# Swapping residues in a nanobody against a Rudaea DUF2796 protein

The target is a DUF2796 domain-containing protein from Rudaea sp.

Target sequence: MQHSAFADSARLSCGLRCVLLLLAATLSNSVHAQIQRQHGAHVHGEATLNLALDASQLTLTLEAPGMSFAGFEHAPRDGGERKTLDDTIAALKAPAGWLVLPPAAGCKLDEAKVTPHGFGGTYTAEQGGDAHGAHSDFDAAYRFTCATPAALRALDLRLFERFPSLHKLRINLVLPERQDSVTLVPGDTRVTLSP

Starting nanobody, with residues numbered straight along the chain: QVQLQESGGGLVQTGGSLRLSCKASGRTGGLLSTAWSRQAPGKQREFVASIFWDDDATYYSGSVKGRFTVSRDNAKETVYLQMNDLKPEDSAVYYCAADVEYPYSGGYRPEAYWGRGTQVTVSS

Modelled complex:
Amino acid sequence: MQHSAFADSARLSCGLRCVLLLLAATLSNSVHAQIQRQHGAHVHGEATLNLALDASQLTLTLEAPGMSFAGFEHAPRDGGERKTLDDTIAALKAPAGWLVLPPAAGCKLDEAKVTPHGFGGTYTAEQGGDAHGAHSDFDAAYRFTCATPAALRALDLRLFERFPSLHKLRINLVLPERQDSVTLVPGDTRVTLSP
Amino acid sequence: QVQLQESGGGLVQTGGSLRLSCKASGRTGGLLSTAWSRQAPGKQREFVASIFWDDDATYYSGSVKGRFTVSRDNAKETVYLQMNDLKPEDSAVYYCAADVEYPYSGGYRPEAYWGRGTQVTVSS
């Protein structure tokens, strides 16, 4: 009696489990596809920009090798290199100098955070990790609030003009209706954000 | 490049109406969008309204939606801001700004241009 009723429930449950597993797999793939773009390898002359638009929030994170932005990857050795490093950090802290957002979207900068790594001295606390030949880079993060994010159809990046050692920019886009990757080279500025 | 000239500002009573104009001149062939912003004394500049030249899409801040209307005239290369039911809180310098795209050797280059502003004062 109990075993026969259980067998009928098991058959129905099996059919429902297969359907649920298929639905769960499709949902999981959609979520993983949305976050699949990750940091690239540290390559001189290259950089990675992650760009996300969610509701009114525009978020940018820049993975910036020291060679691509400052032209060196070591603690500054003289006053000239110190000035270059200071100017690079200042330029990265002020995105208005290299990022053009269309006035139509009404975006305001909420936060800009720039963290240099591997430049030693007053720039980082790491002493043992900066052996000769170690990599140096910047991590930069930016958050904007846009009054009308639907009007953010494109933006312009002038990083190549500002940082002449940068030769390639990989951009990972996570937008409400689009997930994509775009590569810019010197001479390119415009990134289309519309579908 | 592009020069932007705002006009139509002035003094108006609460509940009144005013129409601002933003005339674009110079190399206007690459106009993508025009926006209105405003800045009151001691405050940050805030977005008001915008319009796209290709499809007439319009966008408004929550504080002006339903009271203000943005429109354009292609032949005059002019964008208008019709401001109805004005309140003292609408008192500010109003600026227009344009997003413009020009061809150059590496493709197209967007530029943002700003006008000099026009004062709107709403008396109680």

Both the structures and the outcomes below are computed from models of the nanobody and target together; nothing here has been measured.

## Trial 1: D99E

D99 sits in CDR3, where it rests against the target's P102. The swap to glutamate keeps the negative charge and lengthens the side chain by one carbon.

The predicted effect is positive, and D99E is carried into the working design. E99 still touches P102, but its charge now lies near the target's D156, which is also negative. That proximity should not help by itself, so the listed contacts don't explain the gain.

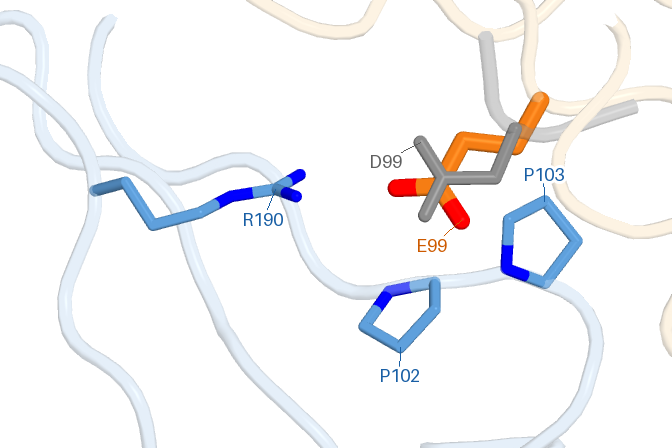
D99E near the target's P102, P103 and R190, with the old side chain in gray, the new one in orange and the target's residues in blue. Only one of the repeated predictions is pictured each time, with dashes for its possible hydrogen bonds; some don't hold up in repeat predictions, and the text doesn't count them.

## Trial 2: F52D

F52, in CDR2, lays its aromatic ring against A104, A151 and R153 of the target. The swap replaces that ring with a short, negatively charged side chain.

The modelled interface deteriorates badly, and the working design stays as it was. The model no longer settles on a dependable placement for the nanobody. Aspartate could in principle attract R153, but it cannot replace the ring's broad nonpolar surface against the two alanines, which is the likelier reason for the loss.

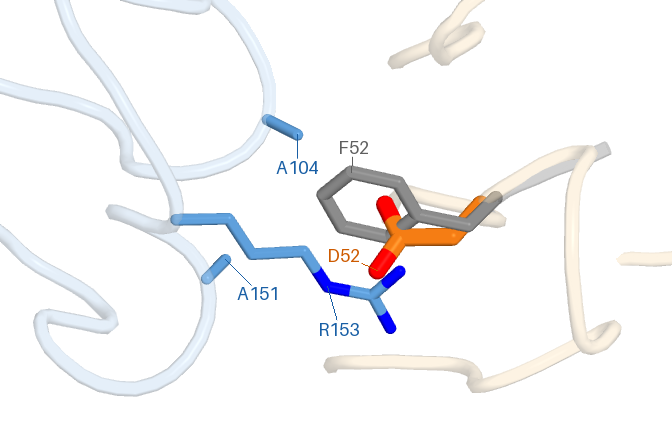
F52D laid onto the earlier design's pose, beside the target's A104, A151 and R153.

## Trial 3: Y59S

Y59 lies at the far end of CDR2 and covers T148, A150 and A151 of the target. Serine keeps a hydroxyl group but gives up the aromatic ring.

This swap is expected to reduce affinity, by a clear margin though not a drastic one, and it is not kept. S59 still reaches T148, while both alanine contacts disappear. The small side chain probably leaves part of that surface uncovered.

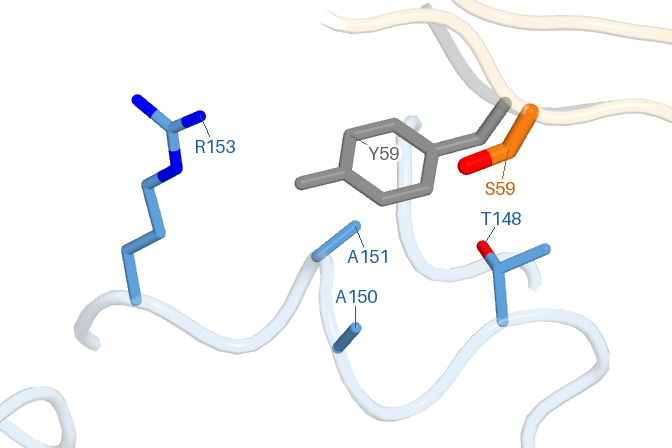
Y59S beside the target's T148, A150, A151 and R153.

## Trial 4: A97L

A97, near the start of CDR3, makes a small contact with the target's P103. Leucine is also nonpolar but considerably larger.

The predicted effect is strongly negative, so A97 remains. No reliable pose comes out of the modelling, which means there are no new contacts to read. Because the nonpolar character is unchanged, the added bulk is the natural suspect.

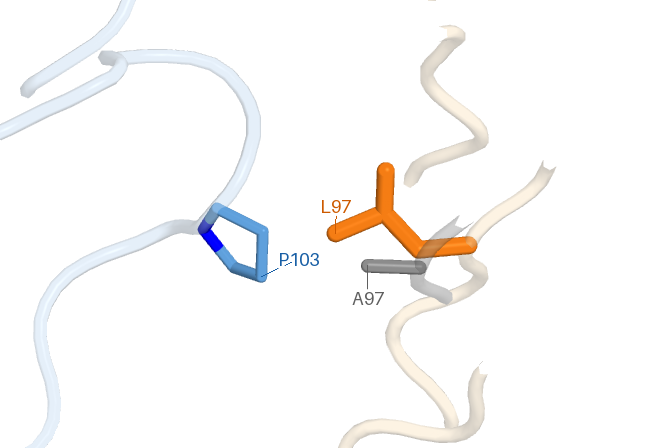
A97L next to the target's P103.

## Trial 5: Y59V

This trial returns to Y59 and its contacts with T148, A150 and A151. Valine is nonpolar, like much of the surface it would face, but it is far smaller than tyrosine and has no ring.

Predicted binding drops sharply, and the working design keeps its tyrosine. The complex can no longer be placed with confidence. Nonpolar character alone does not seem to be enough here; the tyrosine's size probably matters too. The contacts do not show why valine fares worse than serine did.

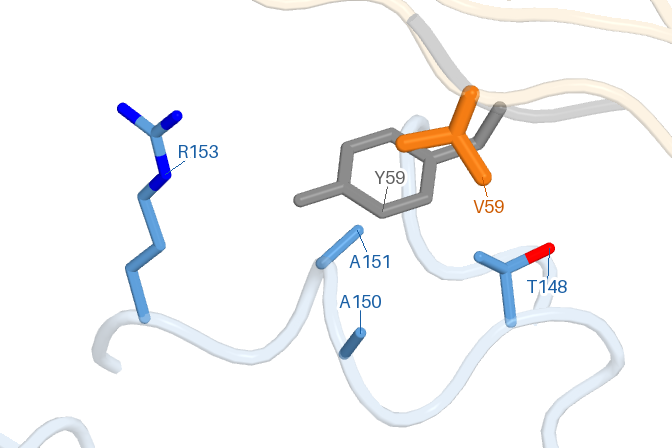
Y59V beside the target's T148, A150, A151 and R153.

## Trial 6: S50R + D55H

Both positions are in CDR2. S50 packs against A104 of the target, and its side chain hydrogen-bonds to that residue's backbone. D55 forms a salt bridge with the target's R153. The swaps bring in a long, positively charged arginine and a histidine.

Together they are expected to reduce affinity severely, and neither is adopted. The modelled pose is lost. Arginine is much bulkier than serine, and histidine lacks the negative charge that pairs with R153, so either swap could be responsible; the trial cannot separate them.

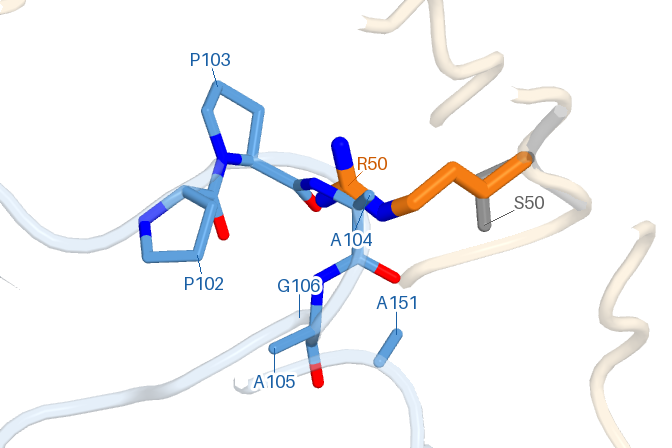
S50R laid onto the earlier design's pose, near the target's P102, P103, A104, A105, G106 and A151.

## Trial 7: S33R + D55N

S33, in CDR1, comes only just within reach of the target's A104. D55 again holds its salt bridge with R153. Here S33 becomes a large, charged arginine, while D55 becomes asparagine, which is close to aspartate in size but neutral.

The modelled interface deteriorates greatly, and the working design is unchanged. Neither new residue can be given a trustworthy position. Losing the charge at position 55 would remove the salt bridge, but the bulky arginine arrives at the same time, so the blame can't be assigned.

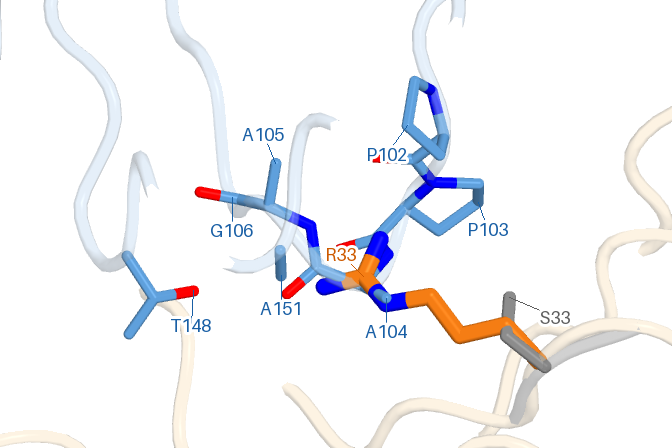
S33R laid onto the earlier design's pose, near the target's P102, P103, A104, A105, G106, T148 and A151.

## Trial 8: Y59E + E99Q

Y59 covers T148, A150 and A151. E99, gained in the first trial, touches P102 and lies close to the like-charged D156. One swap puts a negative charge at position 59; the other removes one from position 99.

The predicted effect is heavily negative, and both original residues stay. The model yields no firm pose. A charged side chain is a poor substitute for an aromatic ring over two alanines, which may account for much of the loss, although the contribution of E99Q remains unknown.

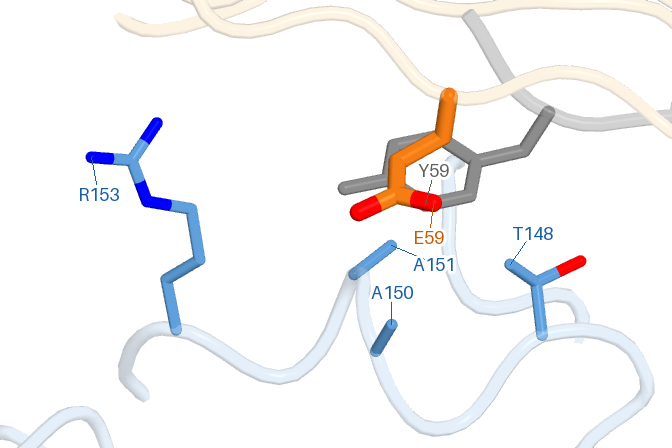
Y59E beside the target's T148, A150, A151 and R153.

## Trial 9: Y59A

Y59 is tested alone once more, with the same three target contacts at stake. Alanine cuts the side chain back to a single methyl group.

Affinity is predicted to fall steeply, and the swap is dropped. A59 keeps a contact with T148 but loses A150 and A151. Nearby, the nanobody's framework residue F47 also loses its contact with A104. A side chain this small probably cannot fill the space that tyrosine occupied.

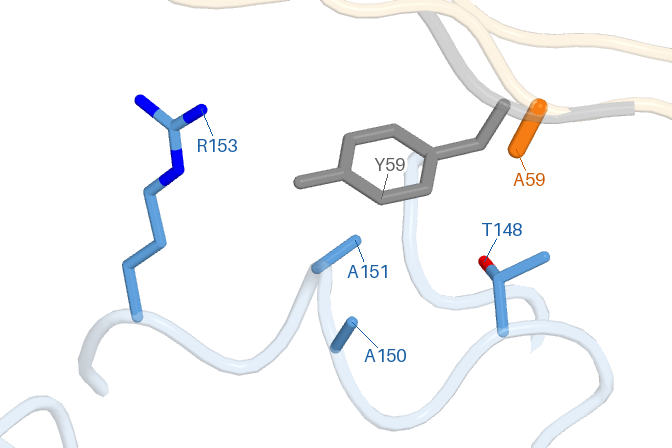
Y59A beside the target's T148, A150, A151 and R153.

## Trial 10: E111W

E111, late in CDR3, forms a salt bridge with R158 of the target. Tryptophan replaces its negative charge with a large, neutral aromatic side chain.

The computed result is much poorer, and E111 stays in place. The modelling gives no pose worth interpreting. Tryptophan cannot form a salt bridge with R158, and that lost charge pairing is a reasonable explanation, though its extra bulk may add to the problem.

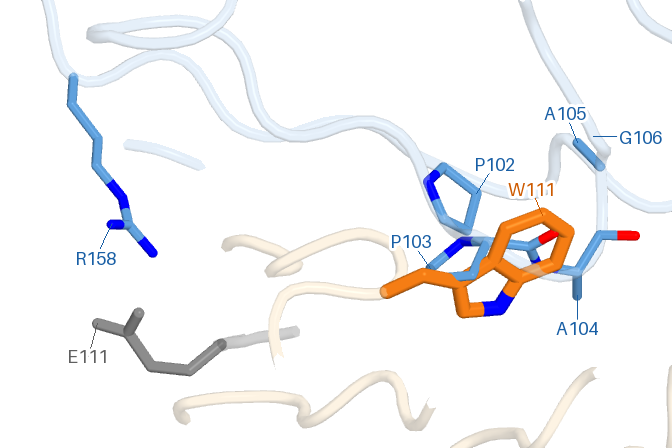
E111W laid onto the earlier design's pose, near the target's P102, P103, A104, A105, G106 and R158.

## Trial 11: E101L

E101 is in the middle of CDR3. It paired with the target's R190 in the starting model, but in the working design it has no steady contact with the target. Leucine exchanges its charge for a nonpolar side chain.

The swap is expected to enhance affinity, and E101L joins the working design. L101 itself only grazes R190. The clearer changes are in its neighbors: Y104 now touches T189 and S105 touches G187, while P110 lets go of R190. The benefit may therefore be indirect, through a shift in the loop.

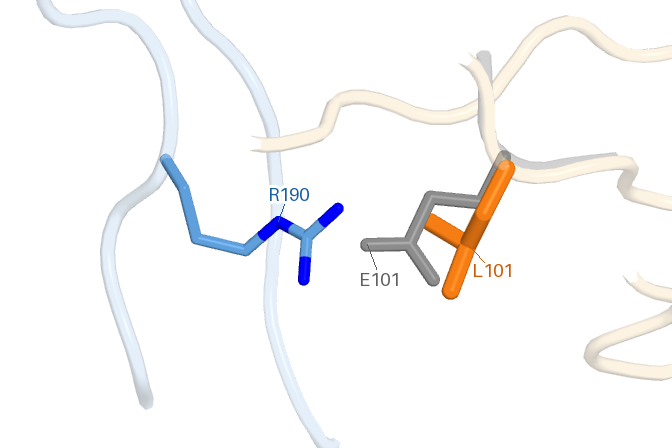
E101L near the target's R190.

## Trial 12: Y59Q + Y104L

Y59 holds its usual place over T148, A150 and A151. Y104, in CDR3, hydrogen-bonds to E161 and packs against G187 and T189. Glutamine replaces the first tyrosine and leucine the second, so both aromatic rings go.

Predicted binding is far weaker, and the working design keeps both tyrosines. Q59 still reaches T148 and A151, but L104 has no steady contact. Elsewhere, S105 loses G187, and E99 leaves P103 and moves close to D156. Leucine cannot make the side-chain hydrogen bond to E161, a plausible part of the loss, but the two swaps were not tested apart.

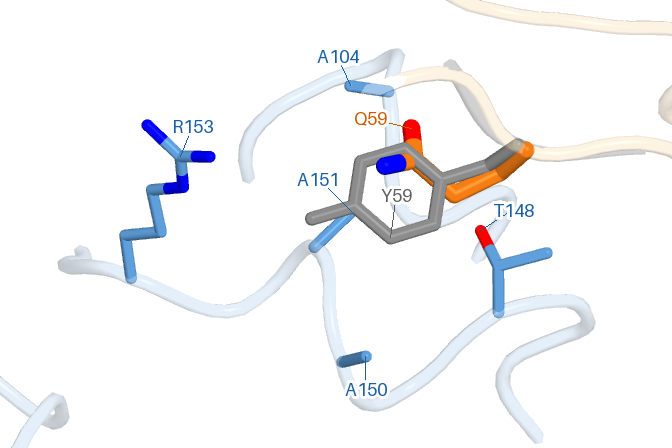
Y59Q beside the target's A104, T148, A150, A151 and R153.

## Trial 13: S105L

S105, next to Y104 in CDR3, rests against the target's G187. Leucine is larger and nonpolar.

The modelled interface suffers a large setback, and S105 is retained. L105 still touches G187, so the direct contact survives, but the neighboring Y104 loses T189. The larger side chain may disturb the way this part of the loop settles on the target.

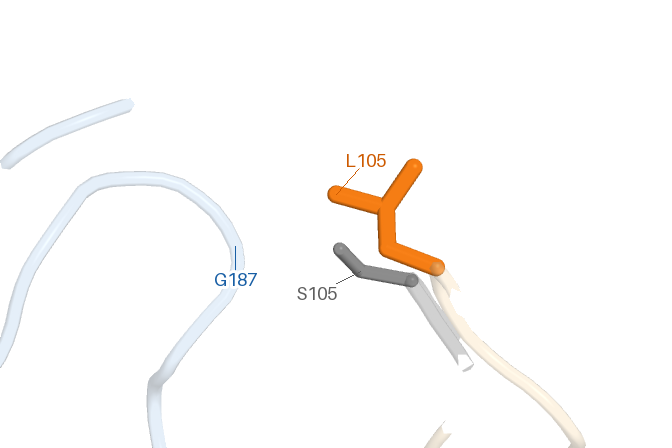
S105L against the target's G187.

## Trial 14: E99D + Y104H

In the working design, E99 touches both P102 and P103, while Y104 reaches E161, G187 and T189. The first swap restores the shorter acidic residue of the starting design. The second replaces tyrosine with the smaller, still aromatic histidine.

The pair is predicted to be much worse, and it goes no further. Neither residue ends up in a well-defined position. Histidine may not span the same set of contacts as tyrosine, but the shortened side chain at 99 could also contribute.

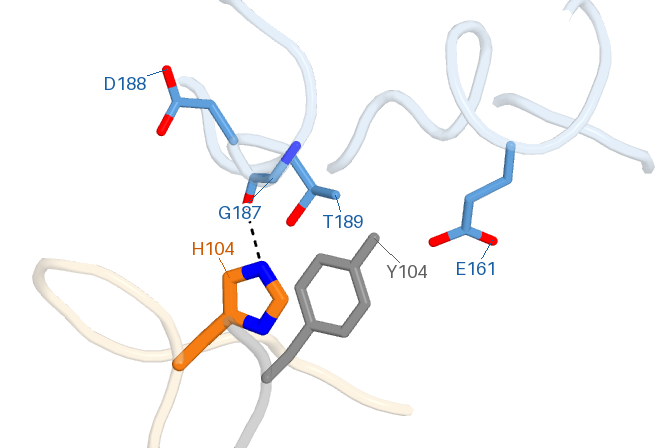
Y104H near the target's E161, G187, D188 and T189.

## Trial 15: S33V

S33 in CDR1 is tested alone this time, from its position at the edge of A104. Valine is slightly larger than serine and has no hydroxyl group.

The predicted effect is markedly negative, so the serine stays. The modelled complex loses its definition. With so little contact at S33 to begin with, the interface does not explain such a large drop; the swap may instead affect the nanobody's own loop.

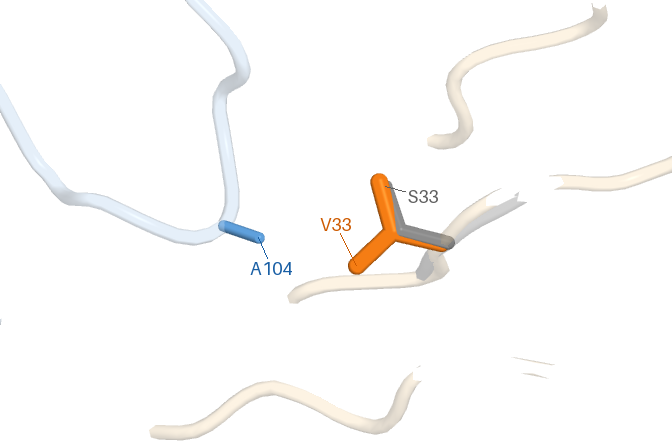
S33V laid onto the earlier design's pose, near the target's A104.

## Trial 16: F52L + E99P

F52 packs on A104, A151 and R153, and E99 on P102 and P103. Leucine keeps position 52 nonpolar but removes the ring. Proline takes away the charge at 99 and stiffens the backbone.

Affinity is expected to suffer badly, and both residues are left alone. The model finds no convincing arrangement. Leucine offers less surface than phenylalanine, while proline could force the loop into a different shape; the result does not tell these causes apart.

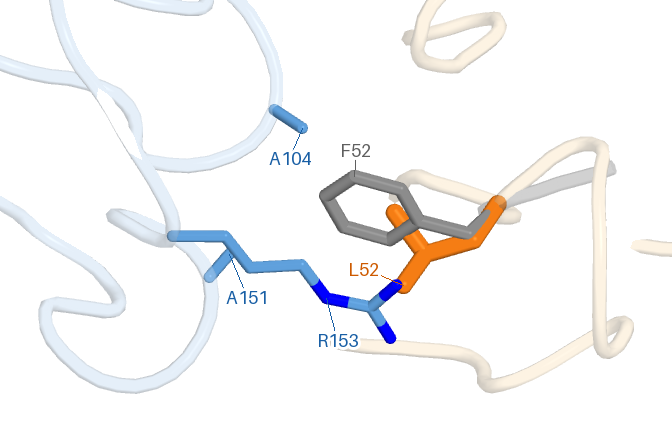
F52L laid onto the earlier design's pose, beside the target's A104, A151 and R153.

## Trial 17: P110S + A112N

Both swaps fall near the end of CDR3. P110 packs on the target's D156, and its backbone hydrogen-bonds to R158. A112 makes only slight contact with P103. Serine and asparagine each add a polar side chain.

The modelled interface improves, and both swaps enter the working design. S110 hydrogen-bonds to D156 and R190 through its side chain, and to D156 and R158 through its backbone. N112 packs on P103, and its side chain hydrogen-bonds to the backbone of the target's L101. The nanobody's E99 gives up P103 but gains a salt bridge with R190, which its own L101 now packs against. The added polar contacts probably help, though the share due to each swap is unknown.

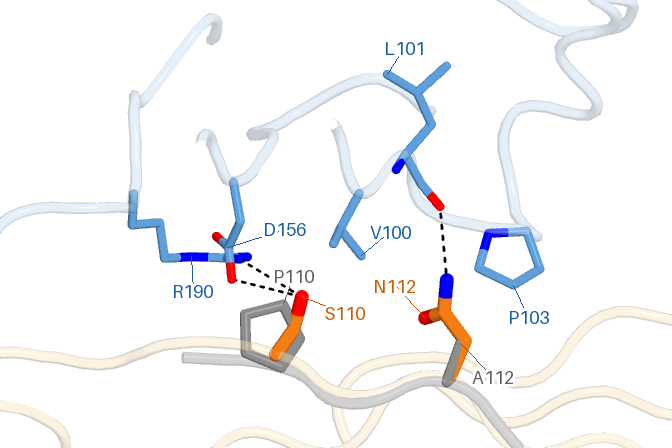
P110S and A112N near the target's V100, L101, P103, D156 and R190.

## Trial 18: R109N + S110T

R109, in CDR3, forms a salt bridge with E161 and packs against R158 despite their like charges. S110 has the hydrogen bonds to D156, R158 and R190 just described. Asparagine removes the charge at 109, and threonine adds a methyl group at 110.

Together they are predicted to weaken binding greatly, so the working design stands. N109 turns to T189, with a hydrogen bond and packing, but the salt bridge with E161 is gone. T110 keeps its bonds to D156 and R158 but loses R190. E99 also loses its salt bridge with R190, and Y104 its contacts with E161 and T189. The lost charge pairs are a likely cause, though the swaps remain unseparated.

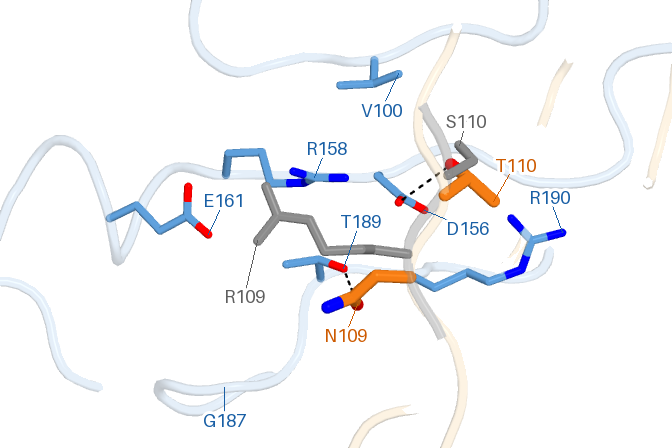
S110T and R109N near the target's V100, D156, R158, E161, G187, T189 and R190.

## The best design

The overall best is the working design from trial 17, carrying D99E, E101L, P110S and A112N. It is predicted to be far better than the starting nanobody, and its modelled interface is confident.

Final nanobody sequence: QVQLQESGGGLVQTGGSLRLSCKASGRTGGLLSTAWSRQAPGKQREFVASIFWDDDATYYSGSVKGRFTVSRDNAKETVYLQMNDLKPEDSAVYYCAAEVLYPYSGGYRSENYWGRGTQVTVSS

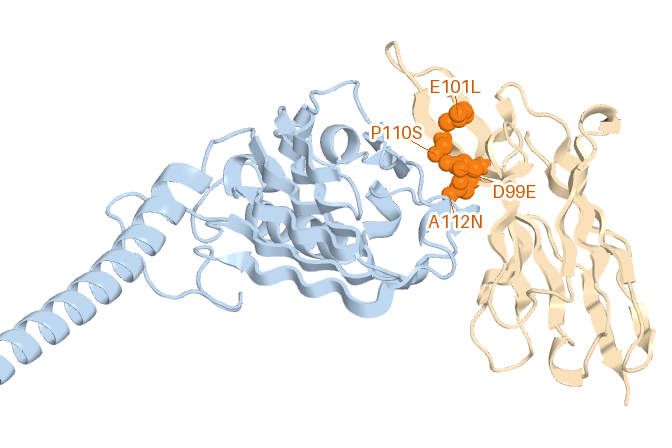
The whole final complex, with the target in pale blue, the nanobody in pale orange and the side chains that differ from the start as orange spheres.

## What this target wants from a binder

The predictions favor large aromatic residues in CDR2, over the target's alanine-rich patch. Y59 is the best supported: serine, valine and alanine all do worse there on their own, and glutamate and glutamine fail in pairs. F52 also looks important. Aspartate fails there alone, and leucine fails alongside a second swap.

Where the loops come close to P103 and A104, small residues look safer. Leucine at A97 and valine at S33 are both predicted to be costly, although the S33 result has no clear explanation in the contacts. Arginine at S33 or S50 also fares badly, but always with a change at D55.

Charge matters around the target's arginines. The models favor keeping E111 opposite R158, and probably D55 opposite R153, though D55 was never changed alone. R109 faces the acidic E161 and seems worth keeping, with similar doubt.

CDR3 calls for finer choices. Glutamate is favored over aspartate at 99, and leucine over glutamate at 101. Y104 appears useful for its mix of ring and hydrogen bond, but it was only tested in pairs. S105 is better left small. At 110 and 112, serine and asparagine are favored as a pair, giving the loop polar contacts with D156, R190 and the backbone of the target's L101.

The main things to avoid are shrinking the CDR2 aromatics, adding bulk at the tight positions near P103, A104 and G187, and removing charges that already have a partner.